# Editing a minibinder against Immunity protein 52 from Serinibacter salmoneus

The binder covered a face of β-strands on Immunity protein 52, part of a polymorphic toxin system in Serinibacter salmoneus, along with the surrounding loops and the side of a helix. This surface mixed nonpolar side chains with acidic and basic ones. The binder had 64 residues in three helices.

Target sequence: MSELSVRAWWNRNPLAEPDLADAADALLARWREVLPVERWKVPAGPVWEGSLEHKASMFSKPELGPGGEQPMDEARTLNVSGGSENLRAHVMVLGGRADPPEYPVNQCVEMTLMPRPGKPVAPGLLGAVVDSLREVWEPLITVVTTRELDARLARRYRSLPVGQYTWYAQEVAEPTKAPAHVTLSQVAGGTSVALPADWDVERQAVALHEFLDLNELAGTFL

Starting binder: MELLRSEIDQLESLVAAALEDDDNDDAFKEFVRHAYEQVARVFSRDYPDNEELKERLRKIEDRL

Co-folded model of the target and the binder:
């Protein structure tokens, strides 16, 4: 499986479910313009369509506190799938929660792209997905990665995200050093970090560890 | 704990998508199984006494 994950994080005031559903709707609609997705659907559930109230109802219920009586957090999760004969996409949106100050990034989206064997993702599609996400949600961090790369990196929970493509808003990090063949660029008011497209996962992981060390980011947490 | 709960929500959704998949995509099902294994490892390491999450993961495993 040659899946790819596009992940993005932002720190906004917690959104009530109508506002979170509206934000998710804008992103999902934009991604339908760049992906071969006719519609999004909650697996074993409804199609993502209709009123904002109906869409808001597709988010998970709030997490209950100890004892099961009141929500301790107001976190909400949406999961939808879509795709075509050759490409499956799955999107998770997590929002509606304020984290403690030591965890300033509290909302995220992850899209997993799963092409069928022998049907590689079209050139430029990934760039369009990333650009659409930046334009619509304005995240603080965007990463493209794979589960194999994540496993090889073996980083702790809430470590500063990094992947085969990484973008940081200026307020998150301003890396200035890169290992050989790793490209740093200024993009949309932040810094992108790109690995060569032809590297295997082991080489990607080695370079990313070096990148983090060079910029003193290995111990940075979200 | 919050991130783990969201990963379990995602797994439940992926399993549901795999079960609806009429074209019998073995590669997608294998992806879901590997995702389960990664999440289960974190659960066992960090929250092994959480009965709610344990039961949710058990149900996911049974459907795989």
């Amino acid at each position: 499986m040659s899946e790819l994950s596009v992940r993005a994080w932002w720190n906004r005031n917690p959104l009530a479910e109508p506002d979170l559903a509206d934000a998710a709707d804008a992103l999902l609609a934009r991604w339908r313009e760049v992906l071969p997705v006719e519609r999004w659907k909650v697996p074993a559930g409804p199609v993502w369509e209709g009123s904002l109230e109906h869409k808001a109802s597709m988010f998970s219920k709030p997490e209950l506190g100890p004892g099961g009586e009141q929500p301790m957090d107001e976190a909400r999760t949406l999961n939808v799938s879509g795709g075509s004969e050759n490409l499956r996409a799955h999107v998770m949106v997590l929002g509606g929660r304020a984290d403690p100050p030591e965890y300033p990034v509290n909302q995220c989206v992850e899209m997993t792209l799963m092409p069928r064997p022998g049907k590689p993702v079209a050139p430029g599609l990934l760039g369009a997905v990333v650009d659409s996400l930046r334009e619509v949600w304005e995240p603080l961090i965007t990463v493209v990665t794979t589960r194999e790369l994540d496993a090889r990196l073996a980083r702790r929970y809430r470590s500063l995200p990094v992947g085969q493509y990484t973008w940081y808003a200026q307020e998150v990090a301003e890396p200035t050093k890169a290992p050989a063949h790793v490209t740093l660029s200024q993009v949309a008011g932040g810094t992108s970090v790109a690995l060569p497209a032809d590297w295997d996962v082991e080489r990607q992981a080695v370079a990313l560890h070096e990148f983090l060390d060079l910029n003193e980011l290995a111990g940075t947490f979200l | 704990m919050e991130l783990l709960r969201s990963e379990i929500d995602q797994l439940e959704s992926l399993v549901a998508a795999a079960l609806e998949d009429d074209d019998n995509d073995d590669a997608f099902k294998e992806f879901v199984r590997h995702a389960y294994e990664q999440v289960a490892r974190v659960f066992s390491r960090d929250y092994p006494d959480n009965e709610e999450l344990k039961e949710r993961l058990r149900k996911i495993e049974d459907r795989l």

All structures here were modelled, and every verdict on binding is a prediction drawn from those models rather than a measurement. Each design was made from the template, meaning the best design so far, and compared with it. Edits always refer to the binder.

## Helix 2 and the middle of helix 1

The first design combined L3M and A27R. Leu3, in helix 1, had rested on the target's Tyr157, and Ala27, in helix 2, on its Pro117. Computed binding went down. Arg27 hydrogen-bonded to the target backbone at Glu85 and Met114, and Met3 additionally reached the target's Tyr103. However, the binder shifted, and helix 1 lost contact with the target's Glu63, Met92 and Leu94, which probably outweighed the additions.

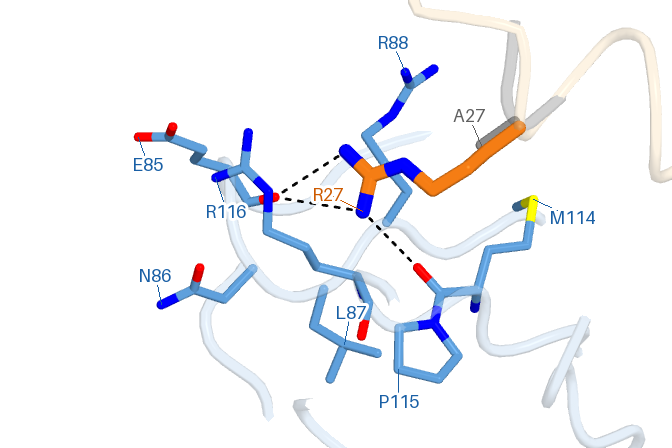
A27R near target Glu85, Arg88 and Met114, with the old binder laid onto the new pose; in the close-ups, old side chains are gray, new ones orange and target residues blue. These views use one predicted model apiece and draw its polar contacts as dashes; the text goes by what most predictions agree on, which may be fewer bonds.

Next came S13A and H34A. Ser13 had lain against the target's Asn79, while His34 had no steady partner. The pair gave a predicted gain and became the template. Ala13 kept that contact and added the target's Pro43, while Ala34 stayed unengaged. Alanine favors helices and suits a proline ring as a neighbor, so either edit may have helped.

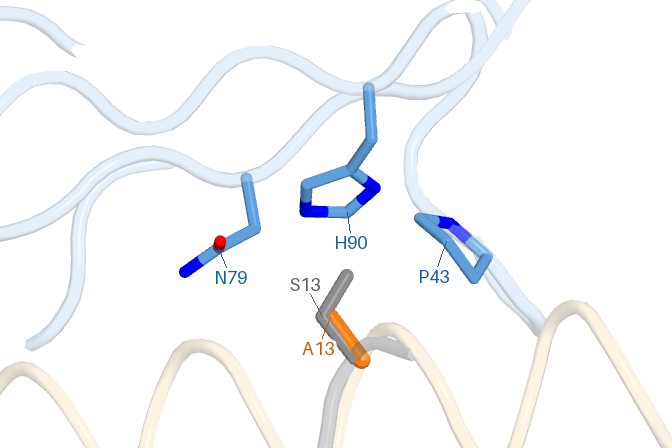
S13A beside target Pro43, Asn79 and His90.

A27L and A35D replaced two alanines in helix 2, the first grazing the target's Pro117 and the second touching its Arg147. The predicted loss was large. Leu27 settled on Pro117, and Asp35 formed a salt bridge with Arg147 but also sat near the target's acidic Glu3. The binder's loop lost its salt bridges to the target's Arg88 and Arg116, a plausible cost alongside the charge repulsion.

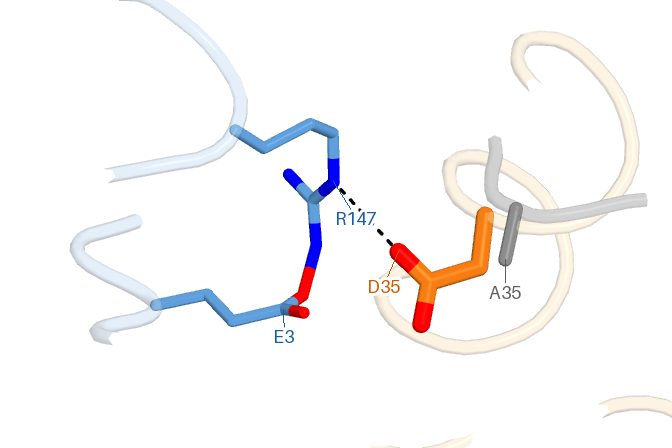
A35D with target Glu3 and Arg147.

## The central strands and the target's Arg147

Four edits then came together: L3M, Q10R, A35E and Q38D. Leu3 had touched the target's Tyr157, and Gln10 had lain on its Met92 while hydrogen-bonding to its Glu110. Ala35 and, faintly, Gln38 had met its Arg147. Computed binding went up, and all four were carried forward.

Met3 stayed on Tyr157, Arg10 kept Met92 and hydrogen-bonded to the target's Thr112, and Asp38 formed a salt bridge with Arg147, which Glu35 only brushed. The new polar contacts were the likeliest source of the gain. L3M had now appeared in both a loss and a gain, leaving its own effect unclear.

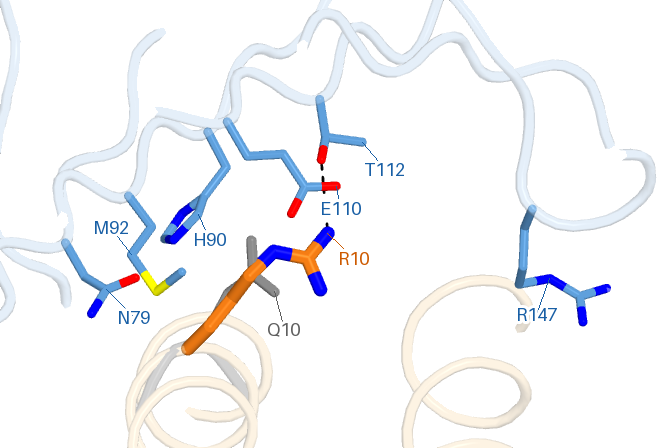
Q10R among target Met92, Glu110 and Thr112.

Another design introduced three tyrosines, L14Y, F28Y and D38Y. Leu14 had covered the target's His90, Phe28 had lain on its Arg88 and Met114, and Asp38 had paired with its Arg147. The set was predicted to be harmful. Tyr14 hydrogen-bonded to the target's Thr112, which Arg10 no longer did, and Tyr28 hydrogen-bonded to His90. Tyr38 traded the salt bridge for contact with the target's Asp150 and Ala151. The new hydrogen bonds apparently did not repay what was lost.

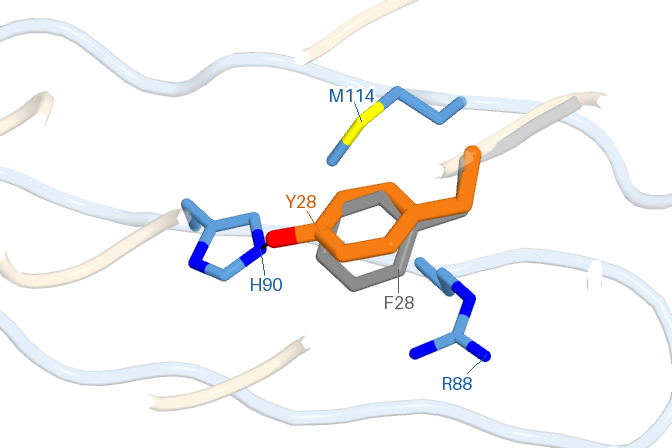
F28Y with target Arg88, His90 and Met114.

R5Y, A13L, D21W and F31V spanned the interface. Arg5 and Asp21 had formed salt bridges with the target's Glu63 and Arg88, respectively. Ala13 had faced its Pro43 and Asn79, and Phe31 its Glu3, Thr112 and Met114. Computed binding dropped sharply, and the binder adopted a different pose. On the target, Tyr5 now met Tyr103, Leu13 lay around Leu64 and Met92, Trp21 met Ser81 and His90, and Val31 retained only Glu3. Removing charged anchors and an aromatic ring while enlarging position 13 probably undid the original fit.

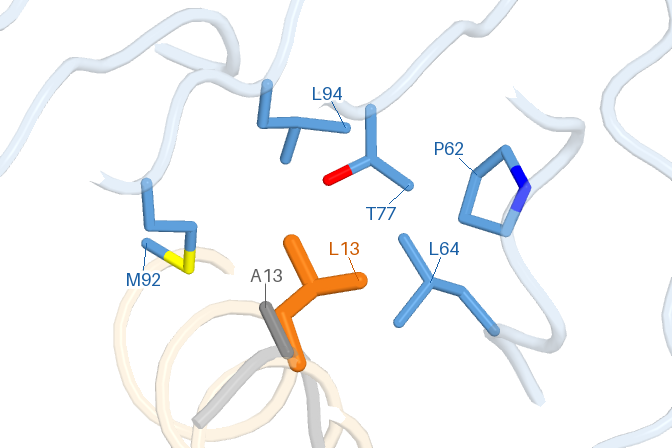
A13L near target Pro62, Leu64, Thr77, Met92 and Leu94, with the old binder laid onto the new pose.

A13F, F28G and D38E followed. Ala13 had sat against the target's Pro43 and Asn79, Phe28 against its Arg88 and Met114, and Asp38 against its Arg147. This brought a large predicted loss. Phe13 added the target's Val42, but Gly28 hardly reached Arg88, and Glu38 lost the salt bridge despite keeping its charge. Glycine removes a packing surface and tends to weaken helices, making it a likely contributor.

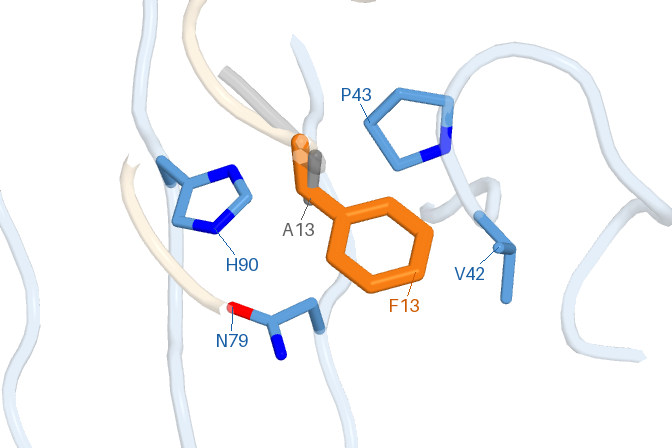
A13F beside target Val42, Pro43 and Asn79.

## The acidic edge and the patch around the target's Met114

In the design with E2T, S6A and E52R, Glu2 had lain against the target's Asp73, and Ser6 against its Met92 and Leu94. Glu52, in helix 3, had been close to its Glu63. The edits were predicted to be helpful, and this design became the template.

Thr2 hydrogen-bonded to Asp73 and touched the target's Leu94 and Ala98. Ala6 kept serine's nonpolar neighbors, Arg52 formed a salt bridge with Glu63, and the binder's Arg5 now paired with Asp73. Replacing acids that faced acids probably helped, as may removing a hydroxyl from a greasy spot.

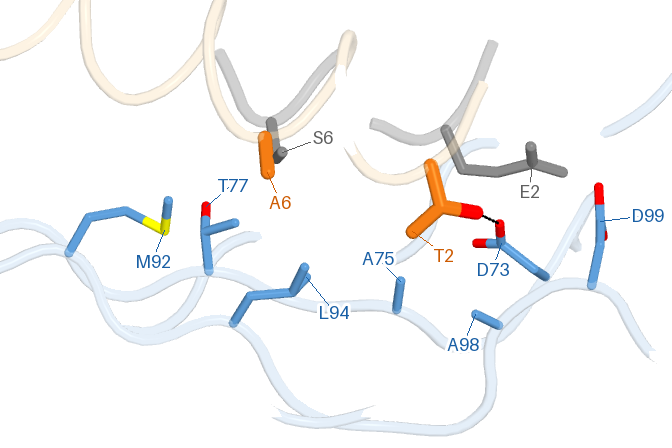
E2T and S6A with target Asp73, Met92, Leu94 and Ala98.

F31A was paired with the reversal R52E. Phe31 had covered the target's Glu3, Thr112 and Met114, and Arg52 had paired with its Glu63. Computed binding fell. Ala31 no longer reached Thr112, and Glu52 had no steady partner. Either the lost ring or the lost salt bridge could account for the drop.

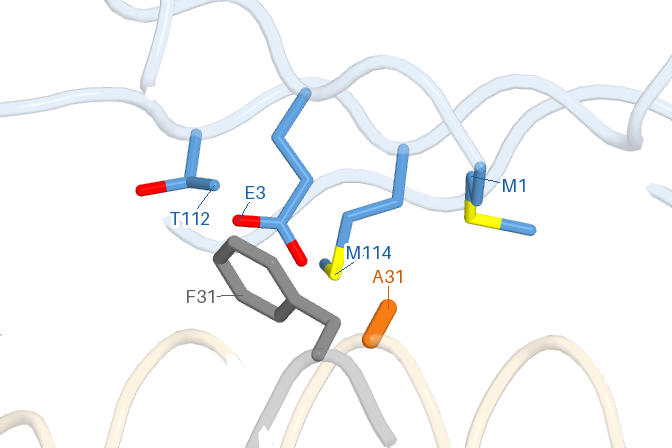
F31A with target Glu3, Thr112 and Met114.

The next edits were A13G, D23N, F28W and A34E. Ala13 had touched the target's Pro43 and Asn79, and Asp23 had paired with its Arg116. Phe28 had lain on its Arg88 and Met114, and Ala34 had by now met its Arg147. The result was a predicted loss. Trp28 kept the same partners and Glu34 gained a salt bridge to Arg147, but Gly13 and Asn23 made only faint contact. The missing methyl group and loop charge may have mattered more than the new bridge.

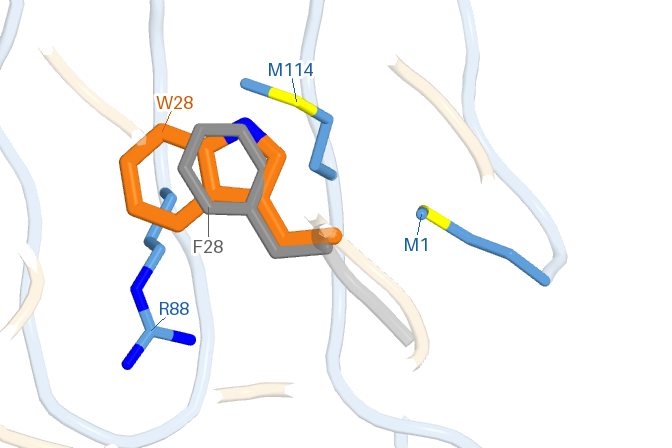
F28W with target Arg88 and Met114.

R5F, D9Q, A13F and F28Y came next. Arg5 had engaged the target's Glu63 and Asp73, and Asp9 had hydrogen-bonded to its Thr77. Ala13 had met its Pro43 and Asn79, and Phe28 its Arg88 and Met114. Together the edits were predicted to be harmful. Phe5 and Gln9 reached the target loop around Pro62, Phe13 added the target's Val42, and Tyr28 kept the old contacts. Yet both Arg5's salt bridge and Thr2's hydrogen bond to Asp73 disappeared, suggesting that extra packing was a poor substitute.

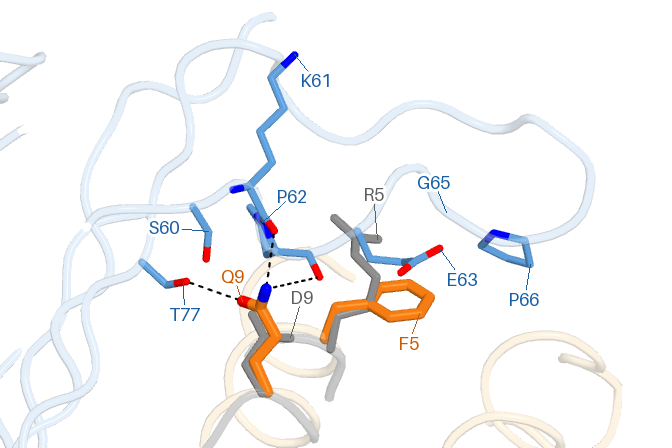
D9Q and R5F near target Lys61, Pro62, Glu63 and Thr77.

## The helix ends and the connecting loop

T2V, D23R, D38W and R45W all replaced polar residues. Thr2 had hydrogen-bonded to the target's Asp73, Asp23 and Asp38 had paired with its Arg116 and Arg147, and Arg45 had leaned on its Arg156. Computed binding went down. Val2 and Trp38 still touched their partners but could not bond to them in the same way, and Trp45 found no steady contact. Arg23 hydrogen-bonded to the target backbone but sat near the target's Arg88 and Arg116, where repulsion was likely.

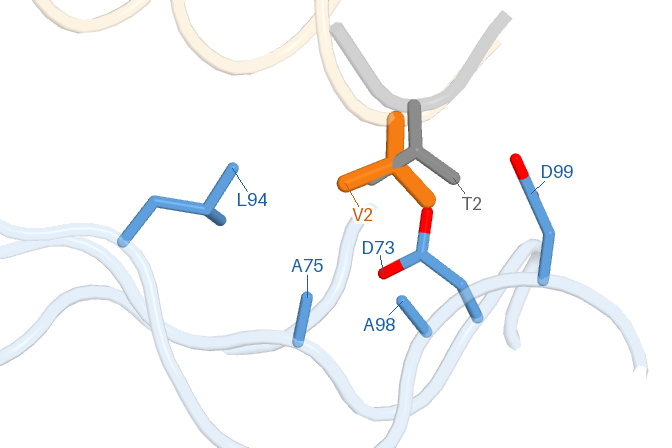
T2V with target Asp73, Leu94 and Ala98.

T2L and L14P both fell in helix 1. Thr2 had engaged the target's Asp73, Leu94 and Ala98, and Leu14 its His90. A large predicted loss followed, and the binder could not be placed reliably, so no new contacts could be read. Proline lacks the backbone NH that a helix needs and was the likelier cause, although T2L was not tested alone.

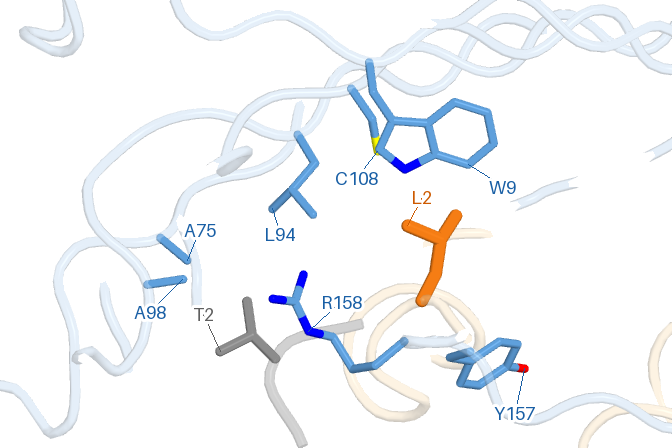
T2L near target Ala75, Leu94 and Ala98, with the variant laid onto the earlier design's pose.

L14I and A27Y changed the leucine on the target's His90 and the alanine that skimmed its Pro117. The pair was predicted to be harmful. Ile14 stayed on His90, while Tyr27 reached the target's Ser2 and the backbone of its Glu3. Elsewhere, the binder's Asp46 lost a salt bridge to the target's Arg156. The local contacts did not readily explain the outcome.

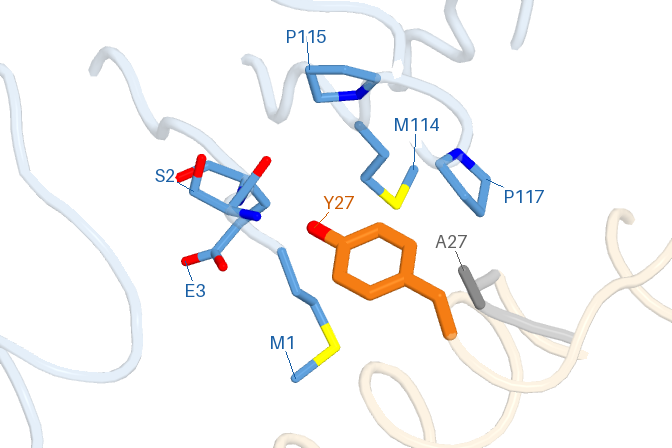
A27Y near target Ser2, Glu3 and Pro117.

R5L, A16L, F28M and A34G touched both main helices. Arg5 had engaged the target's Glu63 and Asp73, Ala16 its Pro43, Phe28 its Arg88 and Met114, and Ala34 its Arg147. Computed binding declined. Leu16 added the target's Ala44, but Leu5 lost Asp73, Met28 lost Arg88, and Gly34 scarcely met Arg147. The lost salt bridge and aromatic packing probably outweighed the addition.

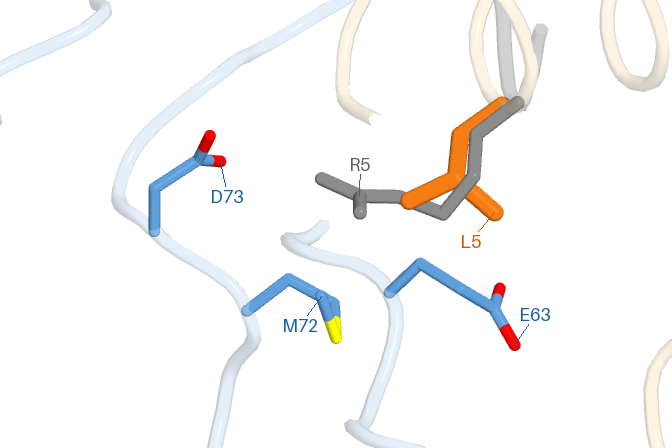
R5L with target Glu63, Met72 and Asp73.

## What this target wants from a binder

The best design was the template reached with E2T, S6A and E52R, which also carried L3M, Q10R, S13A, H34A, A35E and Q38D. Its computed binding was far above that of the start, and its interface was modelled with confidence.

Final binder: MTMLRAEIDRLEALVAAALEDDDNDDAFKEFVRAEYEDVARVFSRDYPDNERLKERLRKIEDRL

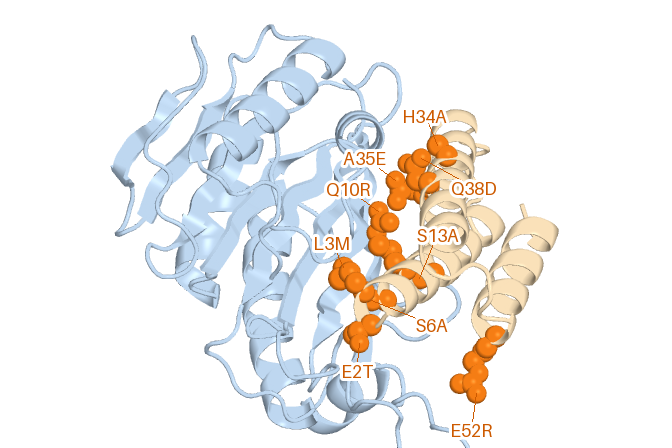
The final complex, with the target pale blue, the binder pale orange and side chains that differ from the start shown as orange spheres.

Because edits always came in groups, the preferences at single positions remained inferences. At the center, the predictions favored small side chains on helix 1, with Ala6 over the target's Met92 and Leu94 and Ala13 against its Pro43 and Asn79. They favored larger nonpolar ones nearby: Leu14 on the target's His90, and Phe28 and Phe31 around its Met114. The binder's Met3, Leu4 and Val42 gathered around the target's Tyr157.

Elsewhere, the predictions favored complementary polar groups. Thr2, Arg5 and Arg52 served the target's Asp73 and Glu63, while Arg10 met its Glu110 and Thr112. The loop's Asp21, Asp23 and Asp25 faced the target's Arg88 and Arg116, and Asp38 paired with its Arg147.

The predictions argued against trading these salt bridges for hydrophobic bulk, enlarging Ala13 or Ala27, replacing either phenylalanine, or putting glycine or proline into the contact helices. Designs that gained new contacts while giving up established ones generally came out as predicted losses.